Client: This site has a tryptophan in a loop crowded with acidic residues. It belongs to a cnidarian baculoviral IAP repeat-containing protein 5, and the binder is a nanobody.

Target sequence: MIEENNNLEFSMHMEKNRKATFVDWPYDDESCLCNSKNMAEAGFFRLKSENEPDLVKCFVCLKQLDGWEPEDDPWKEHKYHSSKCAFIKLNKKECDWTMDDFLKIEAERQKSRVRFHIEQQIEHYKQEAVKSREFIEKII

Starting nanobody: EVQLVESGGGLVQAGGSLGLSCSASGLDVSFYANGWYRQAPGKQREFVARIYRSGREIYADTVKGRFTISRDNAKNTVYLQMNSLKPEDTAVYYCSSREKFGAPYWGQGTLVTVSS

Folding the sequences together gives this model.
Amino acid sequence: MIEENNNLEFSMHMEKNRKATFVDWPYDDESCLCNSKNMAEAGFFRLKSENEPDLVKCFVCLKQLDGWEPEDDPWKEHKYHSSKCAFIKLNKKECDWTMDDFLKIEAERQKSRVRFHIEQQIEHYKQEAVKSREFIEKII
Amino acid sequence: EVQLVESGGGLVQAGGSLGLSCSASGLDVSFYANGWYRQAPGKQREFVARIYRSGREIYADTVKGRFTISRDNAKNTVYLQMNSLKPEDTAVYYCSSREKFGAPYWGQGTLVTVSS
Repeated sequence: MIEENNNLEFSMHMEKNRKATFVDWPYDDESCLCNSKNMAEAGFFRLKSENEPDLVKCFVCLKQLDGWEPEDDPWKEHKYHSSKCAFIKLNKKECDWTMDDFLKIEAERQKSRVRFHIEQQIEHYKQEAVKSREFIEKII
Repeated sequence: EVQLVESGGGLVQAGGSLGLSCSASGLDVSFYANGWYRQAPGKQREFVARIYRSGREIYADTVKGRFTISRDNAKNTVYLQMNSLKPEDTAVYYCSSREKFGAPYWGQGTLVTVSS
């Protein structure tokens, strides 16, 4: 699971690869601020989801956002919802990145993947604790 | 407290039409993105349609051209007009309302059965 997504999400370092994920994006007319171009520039790629047609994820901080409105500015929303994201803090166009910038972003991306995995494990243990408490309550 | 109440479900012949309503209380639908989802027995809940605050509408590919979402802000009600119904449209239909980037509120659902 975590290993299978790593190769795809690593390719999302390239803005053009992020933009390519926005096939049939609902907001791609020129009047929308949250168009695929602006989404990709803000670090987002689209997640395929049968449940949420506008679900996107940042390739660095892994923040997922949906519920977009045409007037939403992807950069501003990314910054507001994930102000500590290294991609947001770097604030450089892709063409201006140095190798040092790339390595720092990749290190932060890997930290985010580890943090996400740990959070998933904590949630799993919380659910197991609930089941155990419910079992104990039944035998008392 | 927020409540979403669906109505209008029932049994309909294939090729027929059915209109669903979602009455909201405890929130003003004009400030939310409003949507319809459905869940067939043994399947995951799937997206059907959404109407945004701006009035922009989006639809699942499986219902485009057949279903129309609308909203009446004065009645605080969201609608789903379903035409050219197919047996595959049989499901429990759920109304949803959500703030931008927030967790959705859900209704209790209304059953739609399409017989062949």

Consultant: That is the target's Trp68, numbering each chain sequentially rather than by an antibody scheme. Every structure and binding change here comes from a model's prediction of the interface, with nothing measured. Each mutant is compared with the parent, the best design so far.

Client: In the binder's CDR3, Arg98 forms salt bridges with target Glu52 and Asp66. What does Arg98Tyr do?

Consultant: It is predicted to bind more weakly. The model cannot place this mutant reliably, but a neutral ring presumably fails to replace a positive charge between carboxylates.

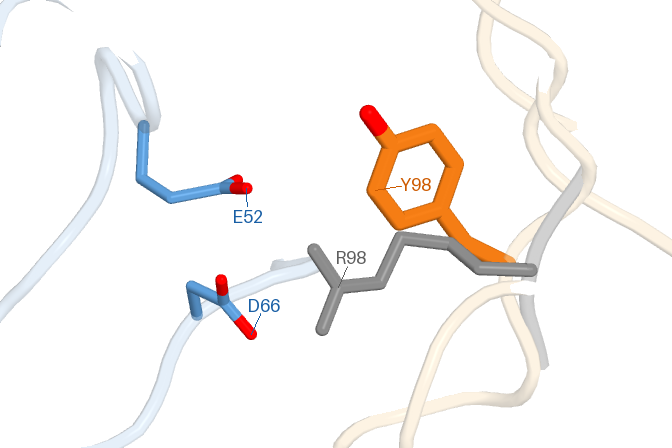
Arg98Tyr beside target Glu52 and Asp66, with the old side chain gray, the new one orange and target residues blue. Here and below, any dashes link polar atoms that lie close in one sampled model; some don't hold up in repeat predictions, and the text doesn't count them.

Client: In CDR2, Arg53 makes a backbone hydrogen bond with target Glu69, while Ile58 rests against target Pro26 and Pro53. What about Arg53Asn+Ile58Trp?

Consultant: The modelled interface deteriorates, and the binding position becomes uncertain. Lost charge near an acidic loop or excess bulk against the prolines could each be responsible.

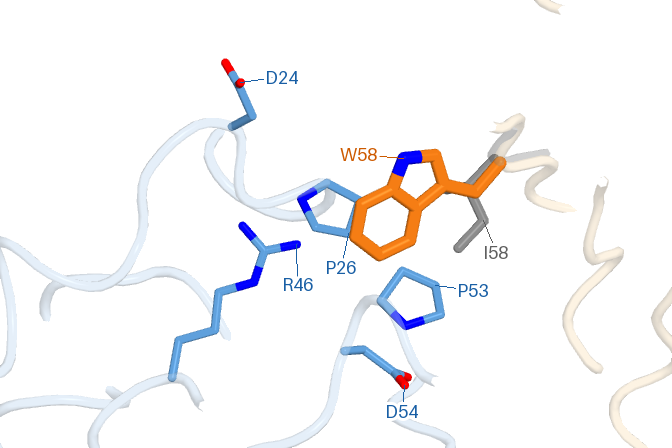
Ile58Trp with target Asp24, Pro26, Arg46, Pro53 and Asp54.

Client: And Tyr52Lys+Phe101Met?

Consultant: Binder Tyr52 hydrogen-bonds to target Tyr27 and Asp54 and lies against Tyr27 and Glu69. Binder Phe101 nestles among target Leu65, Asp66, Trp68, Glu77 and His81. The mutant is disfavored by the calculation, with no dependable geometry. Flexible chains may fit poorly where flat rings sat, though either substitution could dominate.

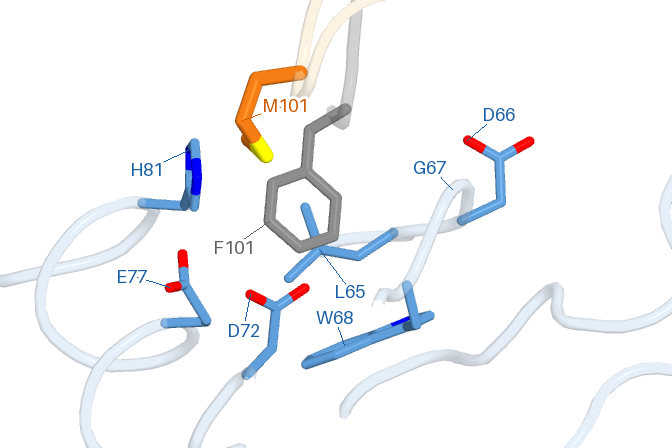
Phe101Met, laid onto the parent's pose, with target Leu65, Trp68, Glu77 and His81.

Client: Tyr52Trp puts a larger ring against target Tyr27 and Glu69. How does it fare?

Consultant: It is predicted to bind about as well as the parent, which stays. Tryptophan keeps that packing, reaches target Pro70 and hydrogen-bonds to the Trp68 backbone, but gives up the hydrogen bonds to Tyr27 and Asp54. Gains and losses seem to cancel.

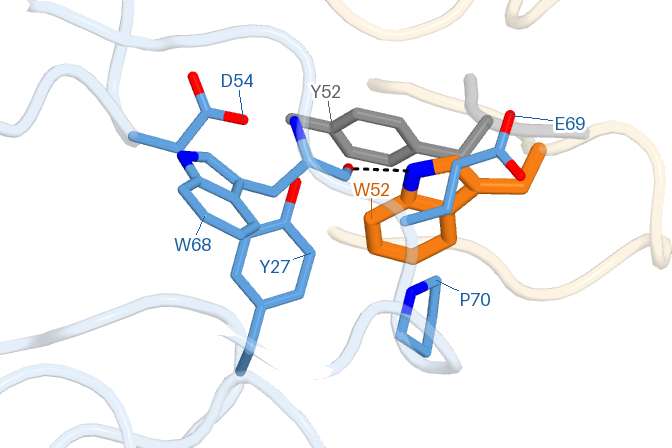
Tyr52Trp with target Tyr27, Asp54, Trp68, Glu69 and Pro70.

Client: Binder Lys100 pairs with target Asp72 and Glu77. What happens with Lys100Asp?

Consultant: The mutant is expected to be a weaker binder. Its placement is unresolved, but putting a carboxylate beside those acids probably turns attraction into repulsion.

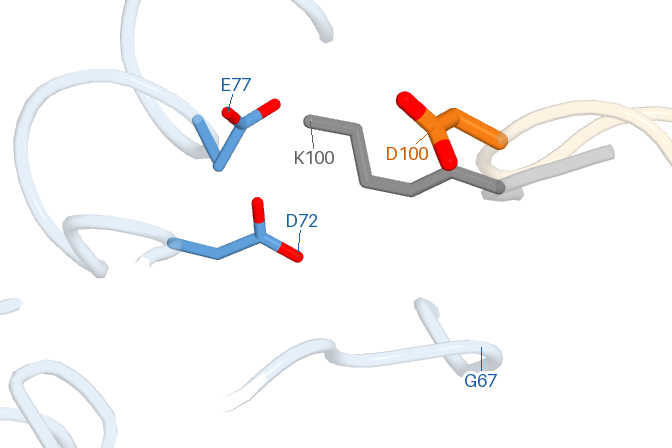
Lys100Asp with target Gly67, Asp72 and Glu77.

Client: Arg53Tyr+Lys100Leu changes the binder residues that meet target Glu69, Asp72 and Glu77. What is the result?

Consultant: The calculation disfavors it and settles on no clear arrangement. Both substitutions remove positive charge facing an acidic surface, a plausible cost that cannot be divided between them.

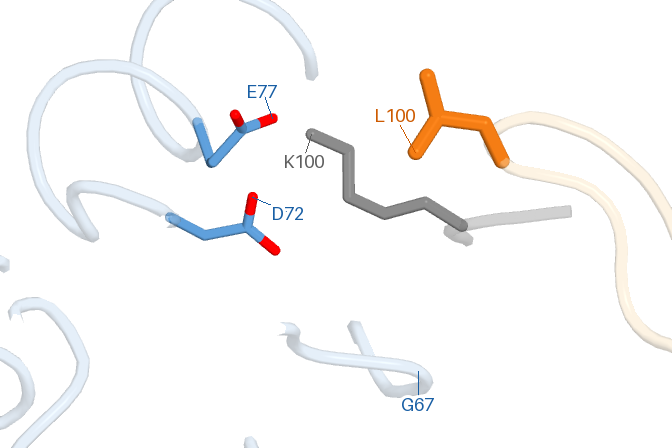
Lys100Leu, laid onto the parent's pose, with target Gly67, Asp72 and Glu77.

Client: And Lys100Tyr+Phe101Met, replacing the lysine at target Asp72 and Glu77 and the ring beside target Trp68?

Consultant: Predicted binding is weaker, with no trustworthy structure to inspect. Tyrosine cannot form the lysine's salt bridges, and methionine lacks the phenylalanine's flat face; either loss could matter.

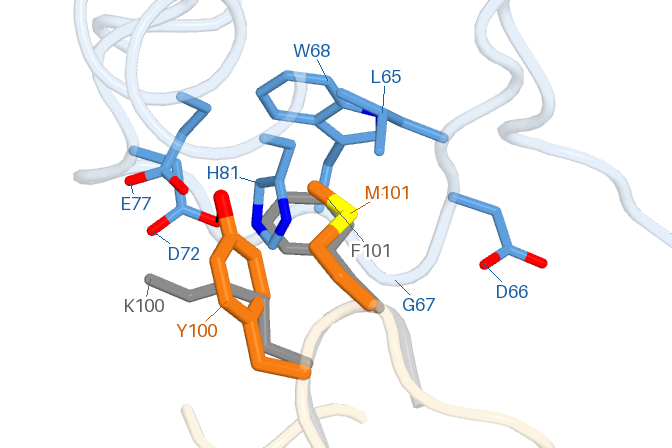
Lys100Tyr+Phe101Met with target Leu65, Trp68, Asp72, Glu77 and His81.

Client: Binder Glu99 has no steady contact with the target, while Lys100 bridges to target Asp72 and Glu77. What about Glu99Arg+Lys100Arg?

Consultant: This mutant is expected to be a much stronger binder and becomes the parent. Arg100 keeps the salt bridges and leans on target Glu69. Binder Arg98 now touches target Gly67, and Phe101 gains a backbone-to-backbone hydrogen bond with Gly67 while leaving Asp66. Arg99 has no lasting partner, though its charge may suit the acidic surroundings. Neither substitution can be credited alone.

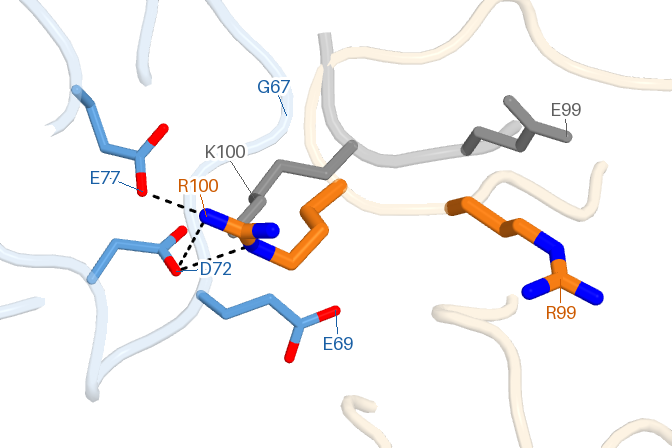
Glu99Arg+Lys100Arg with target Gly67, Glu69, Asp72 and Glu77.

Client: In this parent, binder Ile58 touches target Pro26. What does Ile58Leu do?

Consultant: The modelled interface improves, so Leu58 is carried forward. It touches the same proline, and the contacts do not explain the gain. Moving the branch point farther from the backbone may simply ease the fit.

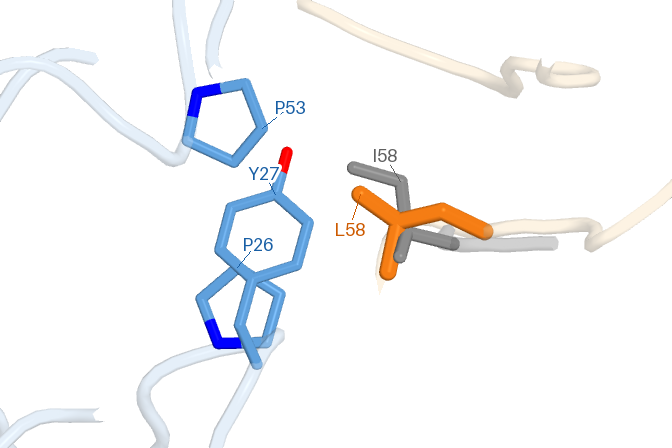
Ile58Leu with target Pro26, Tyr27 and Pro53.

Client: How about Arg100Lys+Phe101Trp?

Consultant: Binder Arg100 engages target Glu69, Asp72 and Glu77. Phe101 sits among target Leu65, Gly67, Trp68, Asp72, Glu77 and His81, its backbone bonded to Gly67. The mutant is predicted to bind far more weakly. Lys100 retains the salt bridges but loses Glu69, and Trp101 touches only His81. The larger ring seems not to fit the pocket, although the lysine may share the blame.

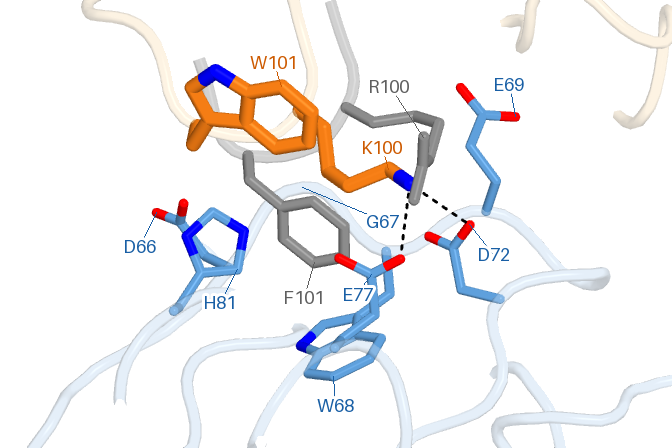
Arg100Lys+Phe101Trp with target Gly67, Trp68, Glu69, Asp72, Glu77 and His81.

Client: Binder Arg98 bridges target Glu52 and Asp66, hydrogen-bonds to the Asp66 backbone and lies along Asp66 and Gly67. What follows from Arg98Asn?

Consultant: The modelled interface deteriorates sharply, leaving the nanobody's position in doubt. Asparagine can donate hydrogen bonds, but probably lacks the reach and charge to join those acids.

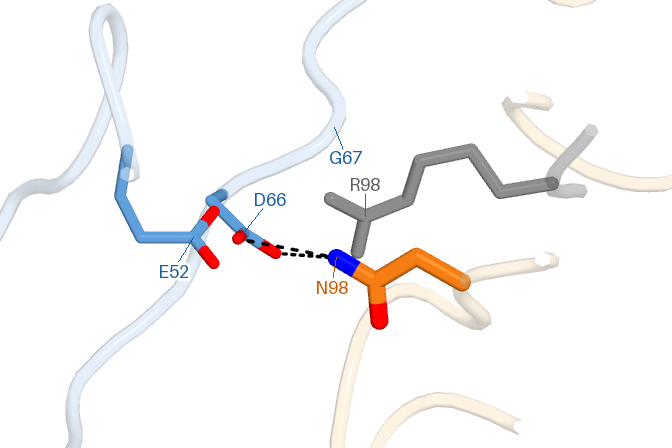
Arg98Asn with target Glu52, Asp66 and Gly67.

Client: And Arg56Leu+Arg100Met?

Consultant: Binder Arg56 pairs with target Asp29, hydrogen-bonds to the Pro26 backbone and touches Pro70, while Arg100 pairs with target Asp72 and Glu77. The mutant is strongly disfavored by the calculation and has no reliable placement. Hydrophobic replacements presumably leave those acids without partners, though the separate costs are unknown.

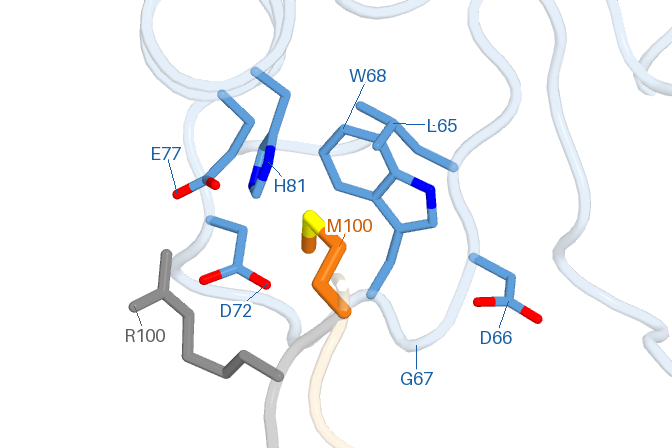
Arg100Met with target Gly67, Trp68, Asp72, Glu77 and their neighbors.

Client: Arg98Ser puts a small polar residue where the arginine spans target Glu52 and Asp66. How does that go?

Consultant: It is expected to be a much weaker binder, again without a credible pose. Tyrosine, asparagine and serine differ widely in size but are all neutral, suggesting that this position needs positive charge.

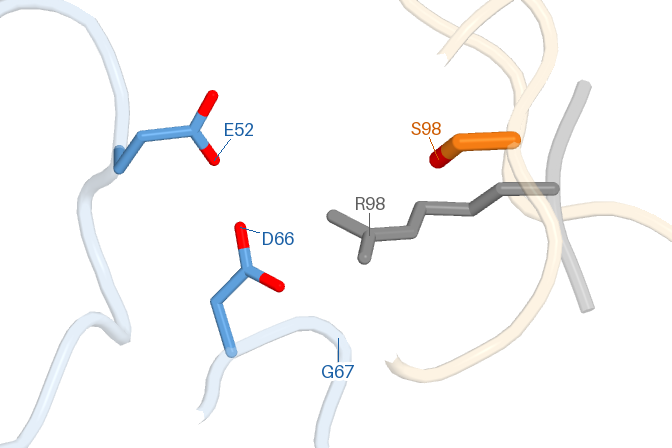
Arg98Ser with target Glu52, Asp66 and Gly67.

Client: In CDR2, Arg50 forms salt bridges with target Glu52 and Asp54. What about Arg50Lys?

Consultant: Predicted binding is far weaker. Lysine holds Glu52 but loses Asp54, and a new hydrogen bond from binder Arg56 to target Ser31 does not compensate. Charge alone seems insufficient: arginine's broad guanidinium group can span acids that lysine's compact tip apparently cannot.

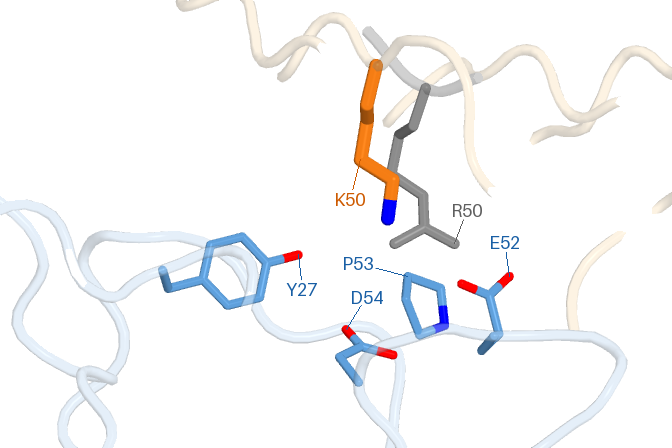
Arg50Lys with target Tyr27, Glu52, Pro53 and Asp54.

Client: Binder Tyr52 now hydrogen-bonds to target Tyr27 and contacts Tyr27, Glu69 and Pro70, while Phe101 occupies the pocket by target Trp68. What does Tyr52Met+Phe101Ile do?

Consultant: The calculation disfavors it heavily and offers no firm binding mode. Both replacements are hydrophobic, so ring shape or the tyrosine's hydrogen bond may be what is missing. The effects cannot be separated.

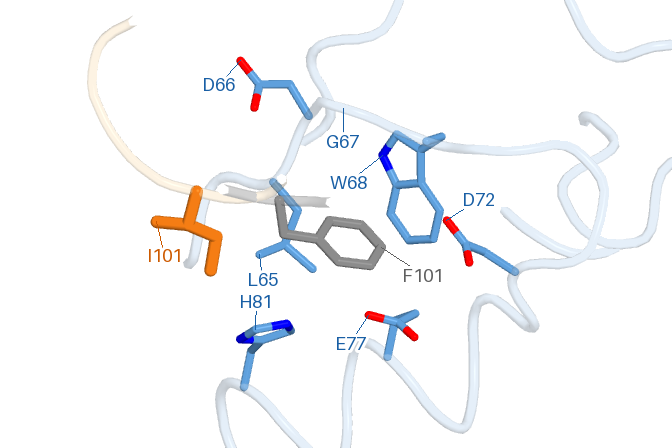
Phe101Ile with target Leu65, Gly67, Trp68, Asp72, Glu77 and His81.

Client: And Tyr52His, at that same contact with target Tyr27, Glu69 and Pro70?

Consultant: It is predicted to bind more tightly and becomes the parent. Histidine preserves the packing and the hydrogen bond to Tyr27, and adds one to Glu69. Its compact ring probably positions polar atoms better here than tyrosine or tryptophan does.

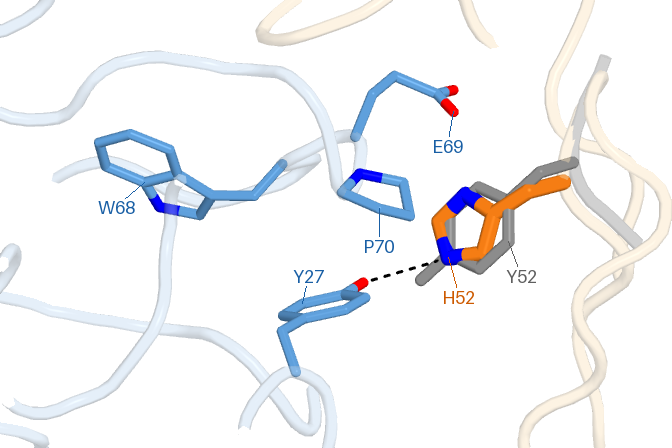
Tyr52His with target Tyr27, Trp68, Glu69 and Pro70.

Client: Phe101Tyr adds a hydroxyl to the ring lying among target Leu65, Gly67, Trp68, Asp72, Glu77 and His81. What happens?

Consultant: The modelled interface deteriorates greatly. Tyr101 hydrogen-bonds to target Glu77 and touches Tyr80 and His81, but leaves Leu65, Trp68 and Asp72 and loses the backbone bond with Gly67. Binder Arg100 also loses its contact with target Glu69. The pocket apparently cannot accommodate the hydroxyl, so the ring shifts toward the helix bearing Glu77.

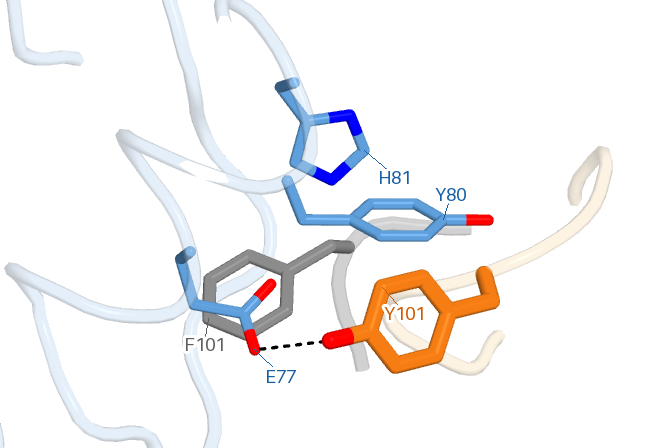
Phe101Tyr, with the old binder laid onto the new pose, beside target Glu77, Tyr80 and His81.

Client: Which design comes out best overall?

Consultant: The one carrying Tyr52His+Ile58Leu+Glu99Arg+Lys100Arg. It is predicted to bind far more tightly than the starting nanobody, and its interface is modelled with confidence.

Final sequence: EVQLVESGGGLVQAGGSLGLSCSASGLDVSFYANGWYRQAPGKQREFVARIHRSGRELYADTVKGRFTISRDNAKNTVYLQMNSLKPEDTAVYYCSSRRRFGAPYWGQGTLVTVSS

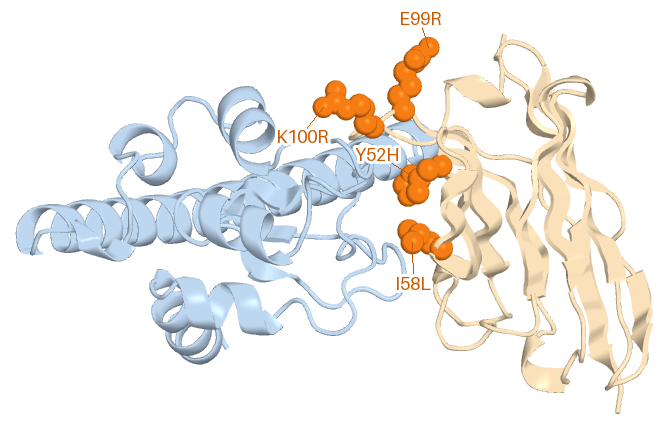
The whole final complex, with the target pale blue, the binder pale orange and side chains that differ from the start as orange spheres.

Client: So what does this target want from a binder?

Consultant: The predictions favor positive side chains across its acidic loops, around a closely fitted aromatic ring. Binder Arg50 spans target Glu52 and Asp54, Arg98 joins Glu52 and Asp66, and Arg100 meets Asp72 and Glu77. Binder Arg53 and Arg56 pair with target Glu69 and Asp29, though neither is changed alone, and the evidence for Arg99 is inseparable from that for Arg100.

For packing, they favor phenylalanine at binder position 101 beside target Leu65 and Trp68, histidine at 52 between target Tyr27 and Glu69, and leucine at 58 against target Pro26. Framework Tyr37 and Phe47 add untested contacts with the target loop from Glu50 to Pro53.

The predictions argue against neutral residues at binder position 98, an acid at 100, lysine at 50 and even an added hydroxyl at 101. With less certainty, because they come in paired substitutions, they also disfavor uncharged residues at 100, tryptophan at 101 and non-aromatic side chains at 52 or 101.